# Reading a nanobody interface on a cupin protein

The surface this nanobody covers is mostly loop, with a short helix and the edge of a strand alongside. It belongs to a cupin domain-containing protein from Pseudomonadota. All the structures and binding effects described here come from computer prediction, not laboratory measurement.

Target: MSEPASTGSTSAPSAAASRTPGAKRAGPGEHLFELATVNHMLGGPDYSSANGSCVEGDRMIVALMRMPVGTGAEPHSHPNEQWIYLLEGACRATIAGKQLEAKAGSLLYIPADAVHAIKVTSDHDVVFFTVKDASHNLFGIKA

Starting nanobody: QVQLQESGGGLVQAGGSLRLSCAASGNTDILVQMGWYRQAPGKEREFVAAISIGGRTAYADSVKGRFTISRDNAKNTVYLQMNSLKPEDTAVYYCASANFEYWGQGTQVTVSS

Residues are numbered sequentially along each chain, not by an antibody scheme. Each mutant is built on the working design, the best so far, and compared with it.

## N99T

The binder's N99, in CDR3, rests against target G22. Following N99T, how does binding compare with the working design?

Prediction: The mutant binds worse.

It has no reliable placement on the target. Threonine branches close to the backbone, which may suit this spot poorly.

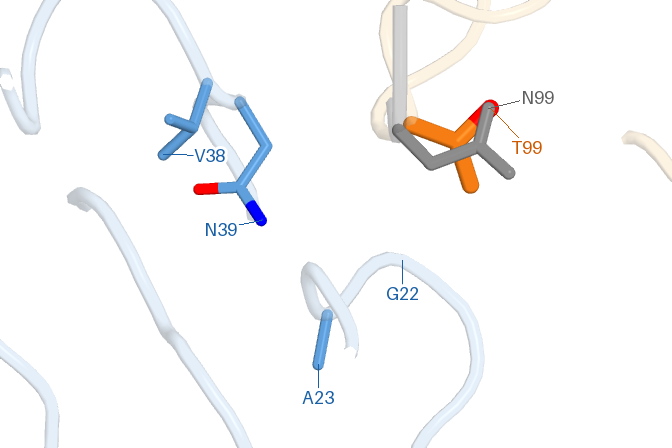
N99T beside target G22, A23, V38 and N39, with the old side chain gray, the new one orange and the target's residues blue. Here and below, any dashes link polar atoms that lie close in one sampled model; some don't hold up in repeat predictions, and the text doesn't count them.

## F100P

The CDR3 residue F100 lies against target T37, V38, N39 and H40. Would F100P make binding worse or better?

Prediction: Worse.

The model cannot settle on a binding position. Proline removes the broad aromatic face and constrains the backbone, and either could matter.

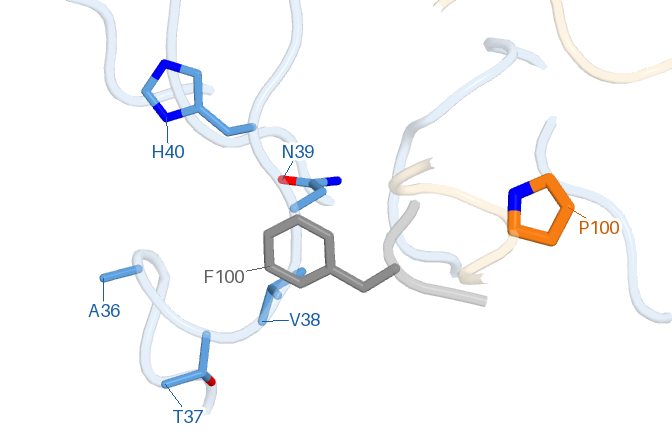
F100P, laid onto the earlier pose, with target A36 through H40.

## T28I and F100R

Binder T28, in CDR1, has no consistent target contact, while F100 covers target T37 through H40. Were the binder to carry T28I and F100R, how would it fare?

Prediction: Likely worse than the working design.

Its placement is uncertain. Trading the ring for a flexible, charged chain is a plausible cause, but T28I may contribute.

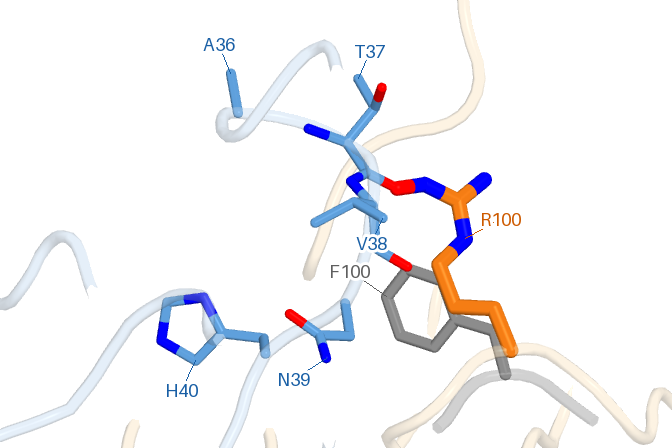
F100R with target A36 through H40.

## Q33E

In CDR1, Q33 touches target M41 and L42 and hydrogen-bonds to the L42 backbone. Where does Q33E belong: stronger binder, weaker binder or no change?

Prediction: A much weaker binder.

No dependable complex emerges. Glutamate keeps the shape of glutamine but loses its hydrogen-bond donor, and its charge probably sits badly beside greasy side chains.

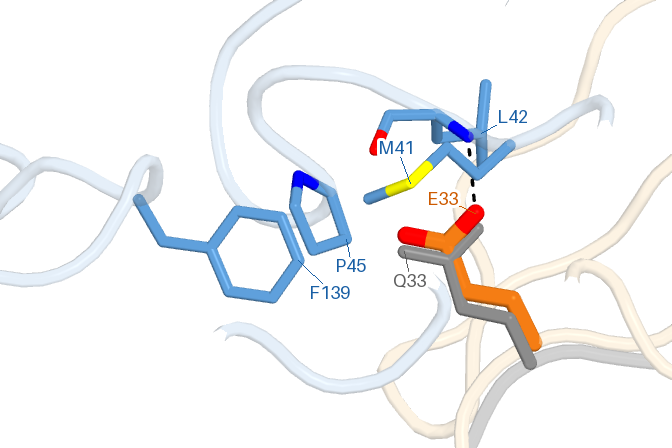
Q33E with target M41, L42, P45 and F139.

## A58S

The binder's A58, in CDR2, sits against N51 on a target strand. Would A58S be preferred for engaging the target?

Prediction: No, the working design binds far better.

The mutant finds no clear position. The added hydroxyl may lack room or a partner, though the contacts do not explain so large an effect.

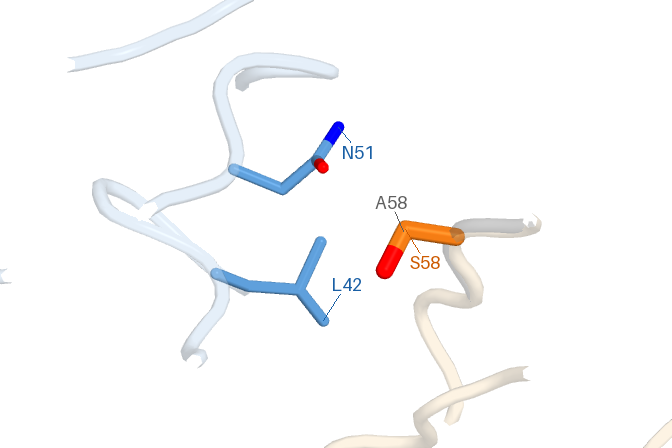
A58S, laid onto the earlier pose, with target L42 and N51.

## Q33F

Return to binder Q33, which meets target M41 and L42 and bonds to the L42 backbone. Does Q33F tend to improve or spoil binding?

Prediction: It spoils it badly.

The modelled arrangement is unreliable. Neither phenylalanine nor glutamate can donate a side-chain hydrogen bond, which suggests that glutamine's amide is what counts.

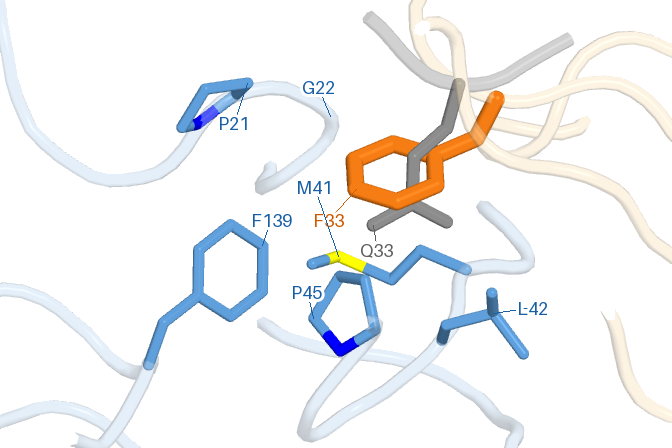
Q33F with target P21, G22, M41, L42, P45 and F139.

## S52I

In CDR2, S52 only grazes target L42 and P45. After S52I, how does binding compare?

Prediction: The mutant binds far worse.

It has no well-defined place on the target. Isoleucine would seem to suit these nonpolar neighbours, but there may be too little room for it.

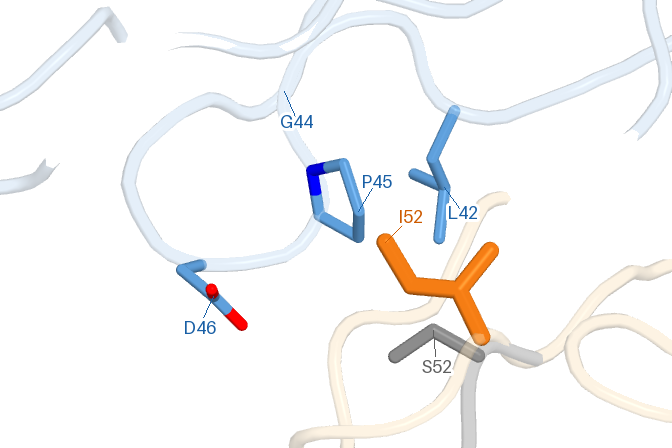
S52I, laid onto the earlier pose, with target L42, G44, P45 and D46.

## N99M

Consider again binder N99, next to target G22. Would N99M make binding worse or better?

Prediction: Much worse.

The docking is uncertain. Since both a branched and a long replacement lose ground, asparagine's particular shape and polarity may matter, perhaps in supporting CDR3.

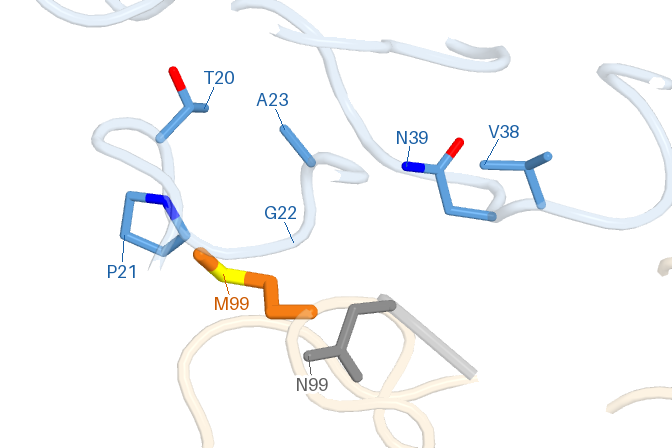
N99M, laid onto the earlier pose, with target T20 through A23, V38 and N39.

## I53T and F100P

Binder I53, in CDR2, makes no lasting target contact, whereas F100 lies along target T37 through H40. With I53T and F100P, how would the binder fare?

Prediction: Likely worse than the working design.

No trustworthy pose appears. F100P alone is also unfavorable, so we can say only that I53T does not rescue it.

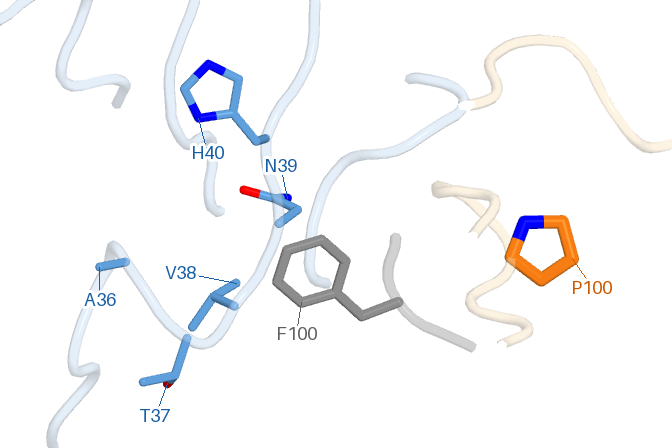
F100P, laid onto the earlier pose, with target A36 through H40.

## A98F

In CDR3, A98 touches target M41 and forms a backbone-to-backbone hydrogen bond with target H40. Is A98F a stronger binder, a weaker binder or no change?

Prediction: A stronger binder.

F98 keeps both interactions and also reaches target P21 and G22. Proline and glycine offer good surfaces for an aromatic ring, which probably fills space that alanine leaves empty. Elsewhere, binder R56 gains contact with target S48, and binder K64 forms a salt bridge with target D125. This mutant becomes the working design.

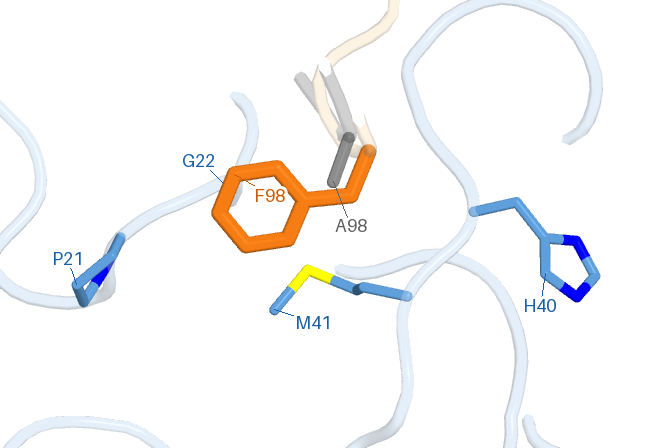
A98F with target P21, G22, H40 and M41.

## V32I and T57H

Binder V32, in CDR1, touches target P21 in the starting design but no longer does so consistently. T57, in CDR2, just brushes target L42. Would V32I with T57H be preferred?

Prediction: Yes, it binds better.

I32 rests on P21, while H57 still only skims L42. Isoleucine's extra carbon may close a gap, but neither replacement is tested alone, so neither can take the credit. Both are carried forward.

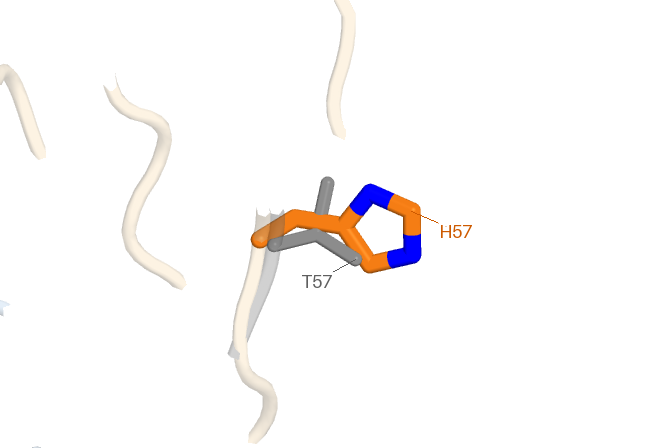
T57H, with no target residue close enough to be drawn.

## A50V

The binder's A50, in CDR2, has no regular contact with the target. Does A50V tend to improve or spoil binding?

Prediction: It tends to improve it.

V50 now meets target L42. Its two extra methyl groups probably help bury that leucine. A50V joins the working design.

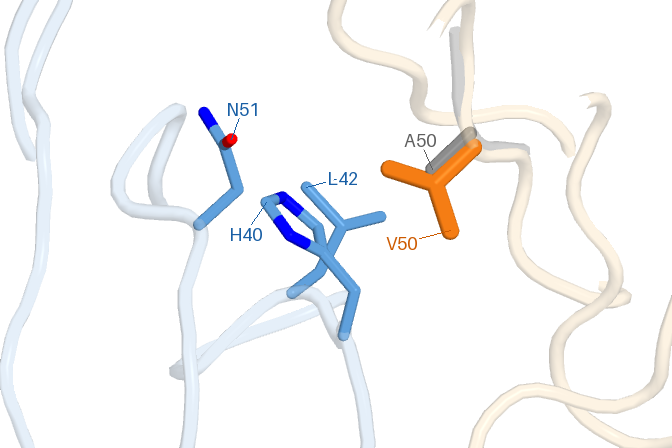
A50V with target H40, L42 and N51.

## N99G and F100I

Binder N99 contacts target G22, and F100 spans target T37 through H40. Following N99G and F100I, how does binding compare?

Prediction: The mutant binds far worse.

The nanobody moves on the target. G99 scarcely reaches G22, I100 holds no stable contact, and binder F98 loses G22. Binder Y37 trades its packing against target H40 for a hydrogen bond to that residue's backbone. A looser loop and the missing ring could each be responsible.

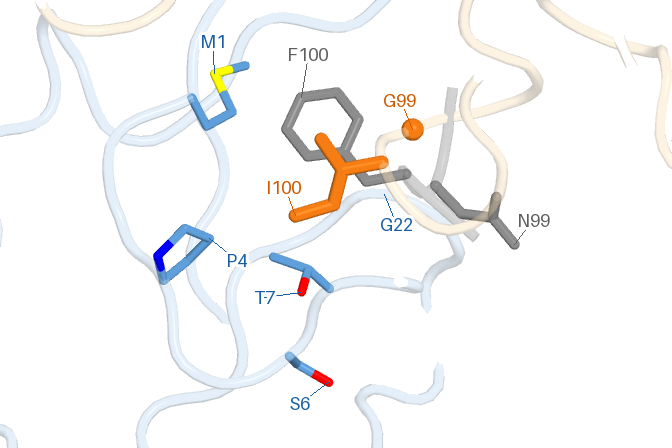
N99G and F100I, with the old binder laid onto the new pose, and target M1, P4, S6, T7 and G22.

## F98M

Binder F98 touches target P21, G22 and M41 and shares a backbone hydrogen bond with H40. Would F98M make binding worse or better?

Prediction: Much worse.

The binder repositions, and M98 retains only P21. Binder I32 loses P21, and R56 loses its hydrogen bond to target P45, although S52 gains one there. Greasiness alone seems insufficient at position 98, where a flat, rigid ring probably fits better.

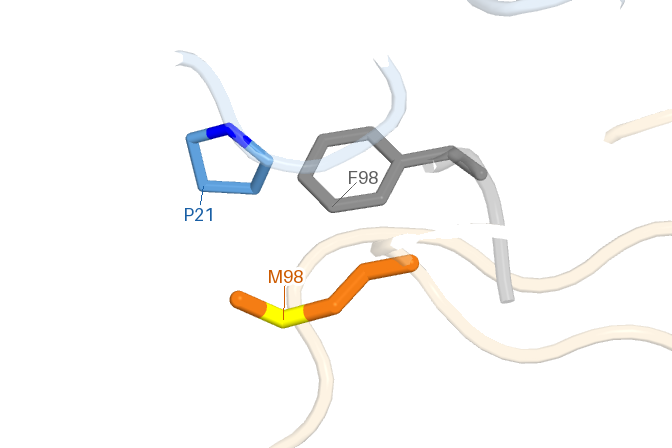
F98M, with the old binder laid onto the new pose, and target P21.

## F98L and F100I

Binder F98 bridges target P21, G22, H40 and M41, while F100 covers T37 through H40. Were the binder to carry F98L and F100I, how would it fare?

Prediction: Likely far worse than the working design.

The nanobody sits differently. L98 still touches M41, but its backbone bonds to G22 instead of H40, and I100 has no persistent partner. Binder I32 loses P21 and Q33 loses M41. Aliphatic chains appear to be poor substitutes for the rings, though the two effects cannot be separated.

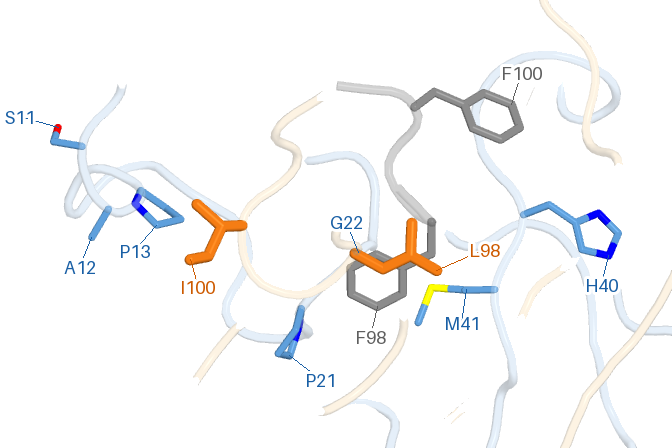
F98L and F100I with target S11, A12, P13, P21, G22, H40 and M41.

## What this target wants

The best design carries V32I, A50V, T57H and A98F. It is predicted to bind far better than the start, and its interface is modelled with confidence.

Final nanobody: QVQLQESGGGLVQAGGSLRLSCAASGNTDILIQMGWYRQAPGKEREFVAVISIGGRHAYADSVKGRFTISRDNAKNTVYLQMNSLKPEDTAVYYCASFNFEYWGQGTQVTVSS

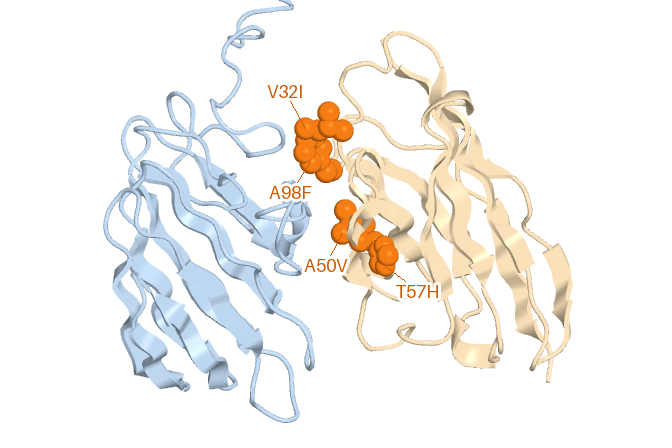
The final complex, with the target pale blue, the binder pale orange and the side chains that differ from the start as orange spheres.

The predictions favor aromatic rings at two binder positions: F98 against target P21, G22 and M41, with a backbone bond to H40, and F100 along target T37 through H40. They favor asparagine between the rings, and glutamine at 33 to bond with the target's L42 backbone. Modest hydrophobic growth suits position 50, where valine meets L42, and possibly 32, where isoleucine meets P21, though that gain comes together with H57.

Binder Y37 and F47 lie against target H40, and R56 bonds to the backbone of target P45 and D46 and pairs with E74. These three are never replaced, so their importance is inferred from contacts alone.

The predictions disfavor giving up either CDR3 ring, replacing N99, putting an acid or a ring at 33, and enlarging S52 to isoleucine or A58 to serine.